# A nanobody against Schleiferilactobacillus YqgQ

The starting design was a 117-residue nanobody (VHH) whose position on the target, YqgQ from Schleiferilactobacillus, could not be modeled with confidence. All structures here were computed, and every binding outcome is a prediction drawn from them, not a measurement.

Target: MPGDIKLRNLYDVQQLLEKFGILVHLGKRLWDIELMTIELEHVYTAGLLDAKIYVKARAVLRRERENELRQQPKNHESSEQQHGR

Starting nanobody: QVQLQESGGGLVQPGGSLRLSCAASGSISSDDSVGWYRQAPGKQREPVAISEPGGKPQYAEPVKGRFTISRDNAQNKVYLQMNSLKPEDTAVYYCWLFDDSQQPPSWGQGTQVTVSS

This is the structural model for those sequences.
Amino acid sequence: MPGDIKLRNLYDVQQLLEKFGILVHLGKRLWDIELMTIELEHVYTAGLLDAKIYVKARAVLRRERENELRQQPKNHESSEQQHGR
Amino acid sequence: QVQLQESGGGLVQPGGSLRLSCAASGSISSDDSVGWYRQAPGKQREPVAISEPGGKPQYAEPVKGRFTISRDNAQNKVYLQMNSLKPEDTAVYYCWLFDDSQQPPSWGQGTQVTVSS
Repeated sequence: MPGDIKLRNLYDVQQLLEKFGILVHLGKRLWDIELMTIELEHVYTAGLLDAKIYVKARAVLRRERENELRQQPKNHESSEQQHGR
Repeated sequence: QVQLQESGGGLVQPGGSLRLSCAASGSISSDDSVGWYRQAPGKQREPVAISEPGGKPQYAEPVKGRFTISRDNAQNKVYLQMNSLKPEDTAVYYCWLFDDSQQPPSWGQGTQVTVSS
């Protein structure tokens, strides 16, 4: 954290956005990823974010969205283990 | 890159209805995610309605049963039907589009909705 921004996963991008006062926690991972992508674009187009950091963060969000979309149609034990029992 | 423009906002009394429209400058694919979010004064932006590829539309808890997202791919539009409006629905409403390509996501300029008695 101090000194370098590490952008390897969704949590790291979330922490990046929190530095700009942006908290995304909508209760569904896919929703979080998509809103975080929109907010990242706002921060970047406002000139507040270095292009290299933006590209890395965008790549993480794209990967996480693809992963999340791949899992949603199926809801077996891994994700859907609903808690209603 | 697709550009989005919202319309349909305005002043309405509690219990009233509004239909927001979001016009896209290009094609909206069934593979695109589309949605609406809103921002009230002094609050962070929050989701309202989200339509993901291959899934049912999802709604934020405060608007479930009152708002309906829909789209018209032939006209490249996304809609938000808002019924039983309440003062707490007062906000600027934004449309957004997120396609599966390498392009940045698109969002609109916003339209003001004010619910006041």

Numbering runs sequentially along each chain, without an antibody scheme. Each step mutated the reference, meaning the best design up to that point.

## Positions across the CDRs

The first step combined I50->F and Q58->W in the binder's CDR2, where neither original residue had reliable contacts. The prediction was that engagement would stay about the same. The larger aromatic side chains left the pose unresolved, and the reference was unchanged.

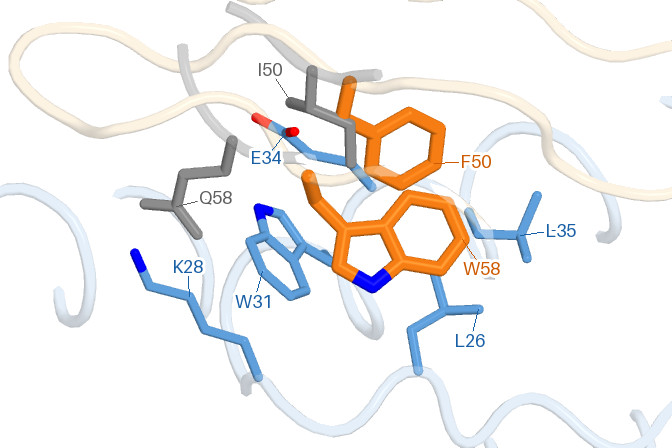
I50->F and Q58->W with target L26, K28, W31, E34 and L35; old side chains are gray, new ones orange and target residues blue. In every panel, a dashed line is a polar contact in that particular model; the text follows the consensus of the predictions, so the two can differ.

Y59->F removed a hydroxyl from another CDR2 residue with no known partner. In the calculations it appeared neutral. The placement remained uncertain, and the mutation was not kept.

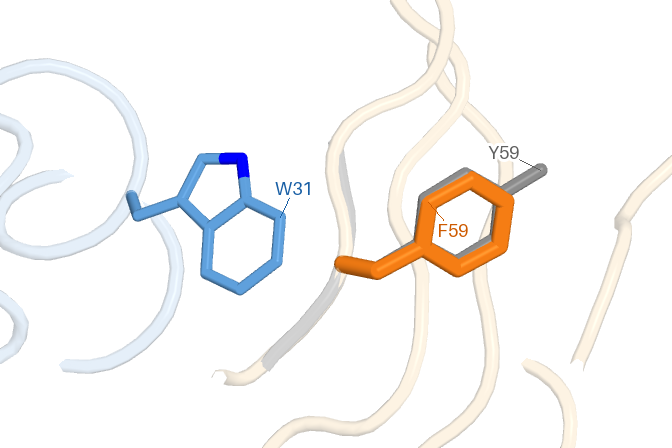
Y59->F with target W31, the old binder laid onto the new pose.

S33->W enlarged a CDR1 serine whose contacts were likewise undefined. The model estimated that binding diminished. No dependable pose emerged to explain why, and serine stayed.

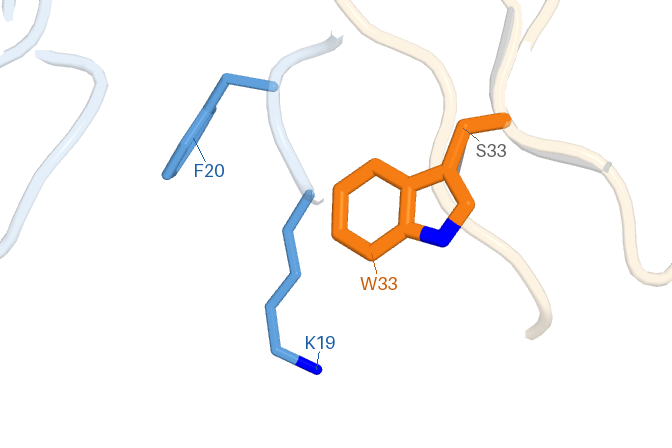
S33->W with target K19 and F20, the old binder laid onto the new pose.

P104->L replaced a CDR3 proline, also without an assigned partner. Versus the reference, the variant was predicted to bind worse and was dropped. Its pose was unsettled too, though leucine would have relaxed the backbone restraint that proline imposes.

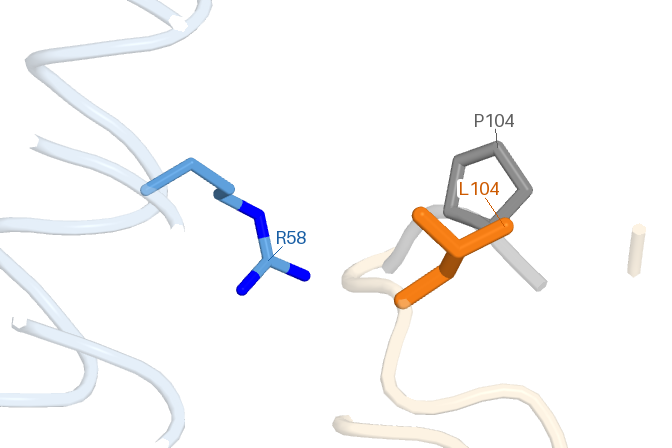
P104->L with target R58, the old binder laid onto the new pose.

## CDR2 and its neighboring loops

E52->L and Q58->E altered two polar CDR2 residues that had no established contacts. With both in place, engagement was expected to improve, and the pair became the reference. A confident pose now appeared, with binder L52 against target L30, and binder E58 lying along target K28 and forming a salt bridge to it. Pairing a hydrocarbon with a hydrocarbon and an acid with a base made chemical sense, but the gain could not be assigned to either mutation alone.

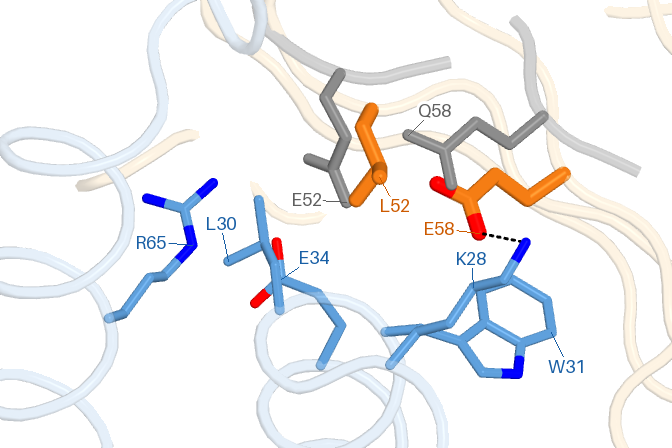
E52->L and Q58->E with target K28, L30, W31, E34 and R65.

F98->I changed a CDR3 phenylalanine that rested on the target's helical residues E34, T37 and R65. It appeared to boost computed binding and was carried forward. Isoleucine kept E34 and T37 and reached target I38 in place of R65, while the backbone of binder D31 gained a hydrogen bond to R65. A compact, branched side chain probably fitted this helix surface better than a flat ring.

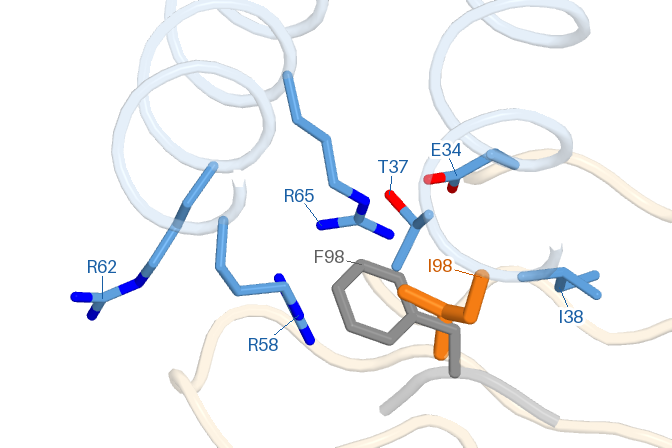
F98->I with target E34, T37, I38, R58, R62 and R65.

S33->Y replaced the CDR1 serine, which by now sat against target E34 and hydrogen-bonded to it. The model estimated a large loss of binding, and the mutation was discarded. The binder could no longer be placed reliably. Tyrosine also carries a hydroxyl, but much farther from the backbone; together with the tryptophan result, this suggested little room for bulk.

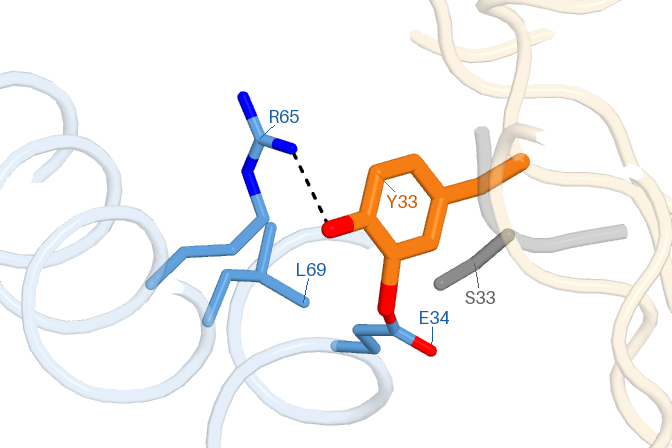
S33->Y with target E34, R65 and L69.

L52->I substituted an isomer for the binder leucine that contacted target L30. Compared with the reference, predicted binding was worse, so leucine remained. Isoleucine still touched L30, leaving the loss unexplained by contacts; branching nearer the backbone may have suited the loop less well.

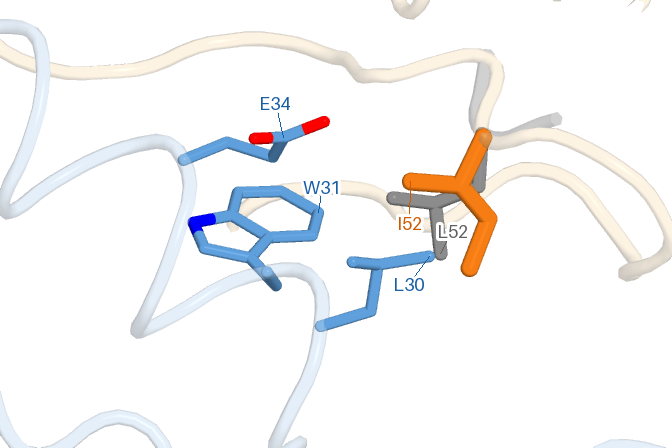
L52->I with target L30, W31 and E34.

## CDR3 and the target helices

I98->Y put a phenol in place of the binder isoleucine lying on target E34, T37 and I38. Engagement was expected to be impaired, and the reference stood. Tyrosine touched target T37, R58 and R65 and hydrogen-bonded to R58, but gave up E34 and I38. The new bond apparently did not repay the lost packing. Like phenylalanine, this ring missed I38.

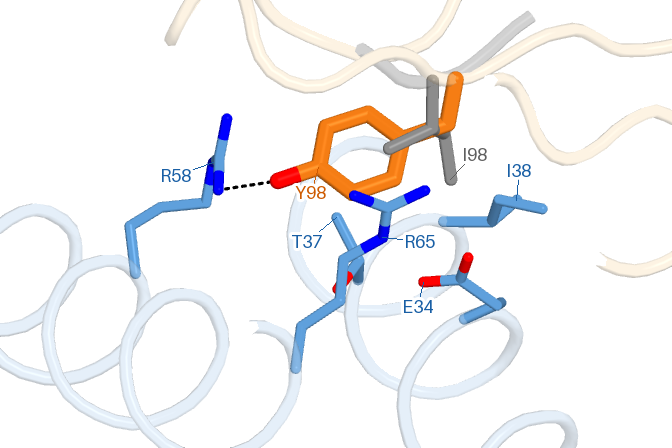
I98->Y with target E34, T37, I38, R58 and R65.

P104->A changed the CDR3 proline that now lay against target E41. In the calculations it severely compromised binding and was set aside. Alanine only grazed target E41, Y54 and R58. Since both a larger and a smaller replacement had fared worse, proline probably contributed loop shape as well as contact surface.

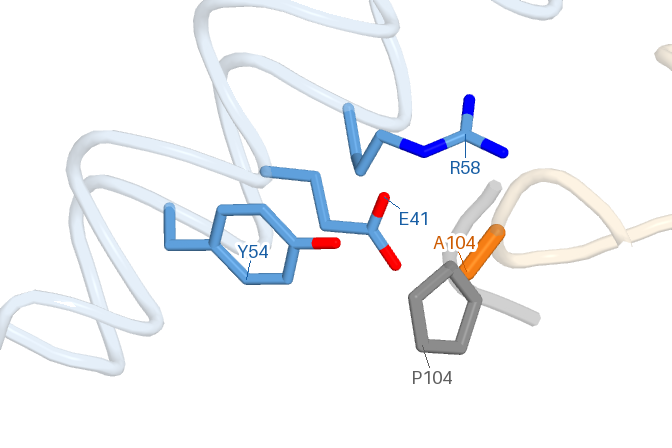
P104->A with target E41, Y54 and R58.

The next step paired I98->Y with D99->E. Binder I98 had covered target E34, T37 and I38, while D99 only brushed R65. The model estimated much weaker binding, and neither mutation was kept. Y98 contacted target E34, T37 and R65 and bonded to R58, and E99 remained marginal. Binder Y37 lost its contact with target I38, and binder D100 came near the like-charged target E66. The drop exceeded that for I98->Y alone, suggesting that the longer acid added a penalty, perhaps by shifting the loop toward this repulsion.

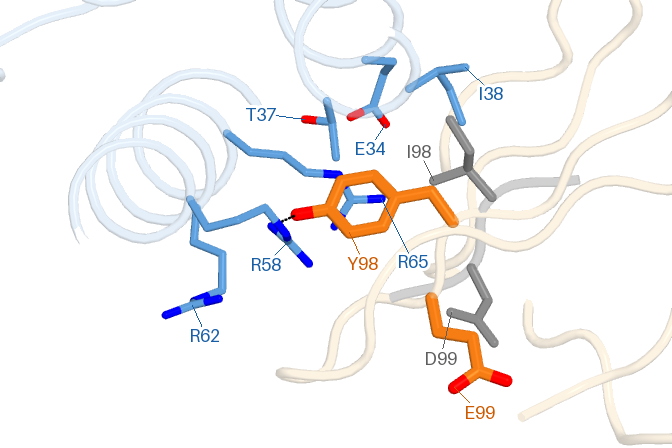
I98->Y and D99->E with target E34, T37, I38, R58, R62 and R65.

I98->P placed proline at the same binder position over target E34, T37 and I38. Against the reference, it was predicted to bind far worse and was rejected. No trustworthy pose remained. Proline lacks a backbone NH and restricts backbone angles, so it may have distorted CDR3 besides removing isoleucine's packing.

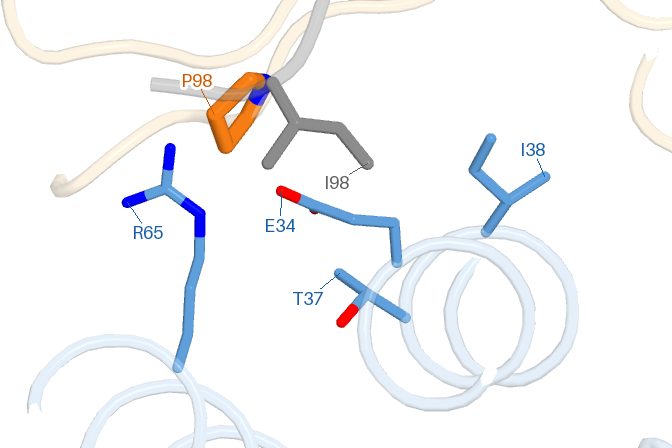
I98->P with target E34, T37, I38 and R65.

I98->Y was then combined with D100->E, altering both that isoleucine and a binder aspartate whose backbone hydrogen-bonded to target R62. Engagement was expected to weaken, and the reference was retained. Y98 lay on target E34, T37 and R65, while E100 lost the R62 bond and scarcely reached R65. Binder Y37 again left target I38. Tyrosine alone had also been unfavorable, so the part played by E100 was unclear.

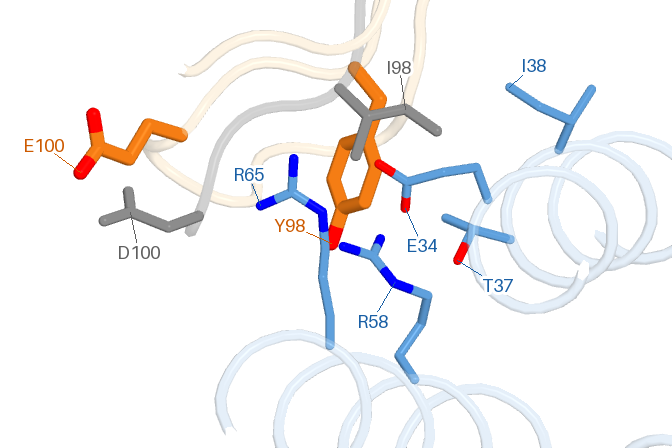
I98->Y and D100->E with target E34, T37, I38, R58 and R65.

## The CDR2 periphery and CDR1

P57->T exchanged a CDR2 proline that had no consistent target contact. It appeared to improve computed binding and joined the reference. Threonine made no lasting contact either, but binder P47 gained packing on target L26 and W31, and binder W96 on target E34. The effect was probably indirect, with a freer backbone letting nearby residues settle onto the target.

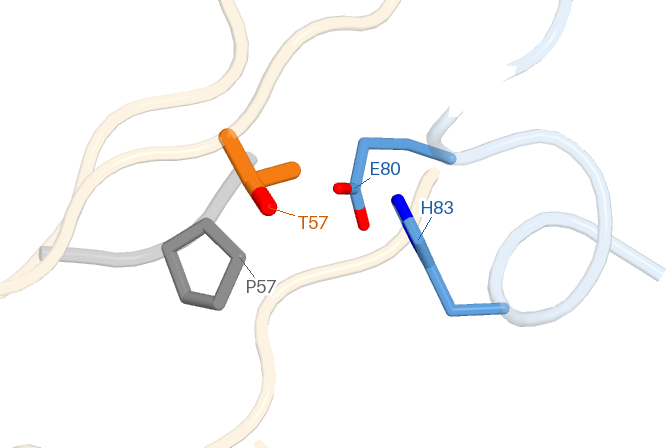
P57->T with target E80 and H83.

S33->Y and T57->N together replaced the binder serine bonded to target E34 and the threonine that had no regular partner. The model estimated a steep fall in binding, and the pair was dropped. The pose became unreliable, as with S33->Y alone, so little could be concluded about asparagine.

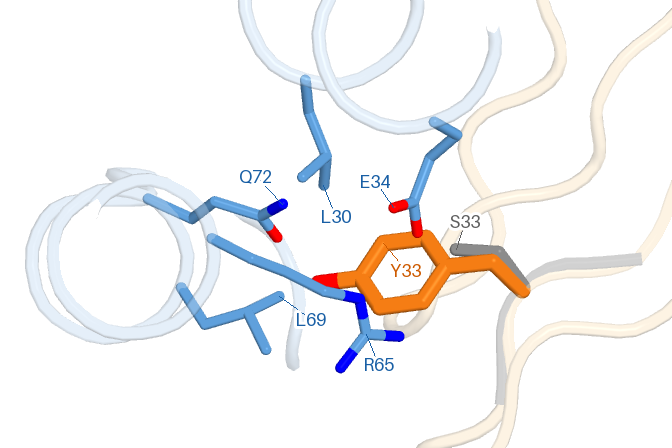
S33->Y with target L30, E34, R65, L69 and Q72, the variant laid onto the earlier design's pose.

K56->Y replaced a CDR2 lysine that had no persistent contact. Versus the reference, predicted binding was worse, and lysine stayed. Tyrosine gained a contact with Q72 in a target loop, which did not explain the decline. Removing a positive charge near a face containing several acids may have mattered.

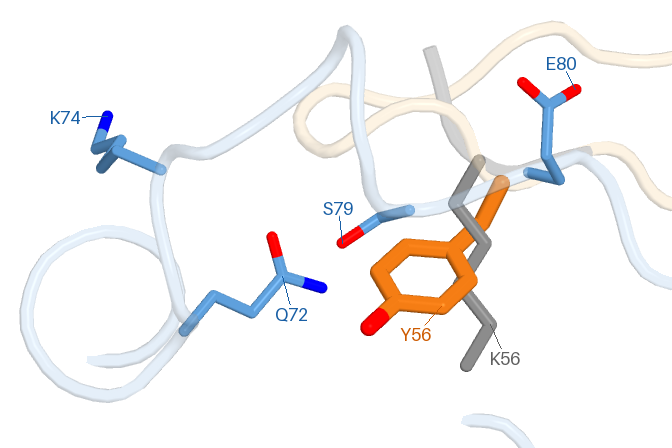
K56->Y with target Q72, K74, S79 and E80.

## The interface as a whole

The best design carried E52->L, P57->T, Q58->E and F98->I. It had a confident pose and was predicted to bind far better than the start.

Final nanobody: QVQLQESGGGLVQPGGSLRLSCAASGSISSDDSVGWYRQAPGKQREPVAISLPGGKTEYAEPVKGRFTISRDNAQNKVYLQMNSLKPEDTAVYYCWLIDDSQQPPSWGQGTQVTVSS

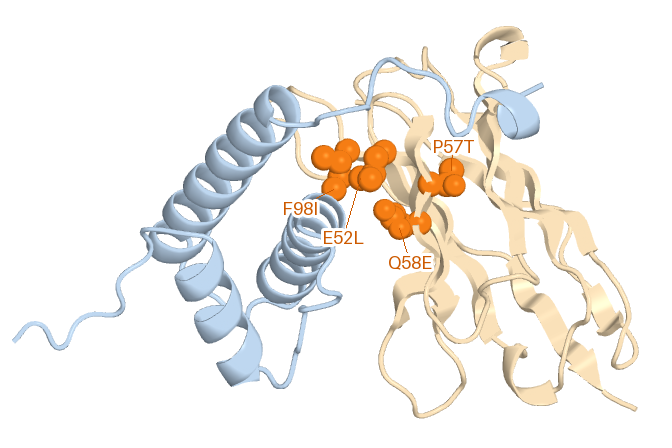
The final complex, with the target pale blue, the binder pale orange and side chains that differ from the start as orange spheres.

In the final model, the target's helical stretch from L30 to H42 carried much of the interface. Binder Y37, W96, I98, P105 and W107 clustered on target I38, while binder P47 and I50 covered target W31. Salt bridges joined binder R45 to target E39 and binder D100 to target R65, and the CDR3 backbone hydrogen-bonded to target R58 and R62. Binder E58 packed against target K28 and W31, though its earlier salt bridge was no longer evident.

The predictions favored a branched aliphatic residue at binder position 98 over target T37 and I38, a small hydrogen-bonding serine at 33 facing target E34, and proline at 104 against target E41. In CDR2 they favored leucine at 52 on target L30, introduced together with glutamate at 58 beside target K28, and threonine over proline at 57. They disfavored aromatic bulk at 33, 56 and 98, proline at 98, isoleucine at 52 and, more tentatively, a longer acid at 99.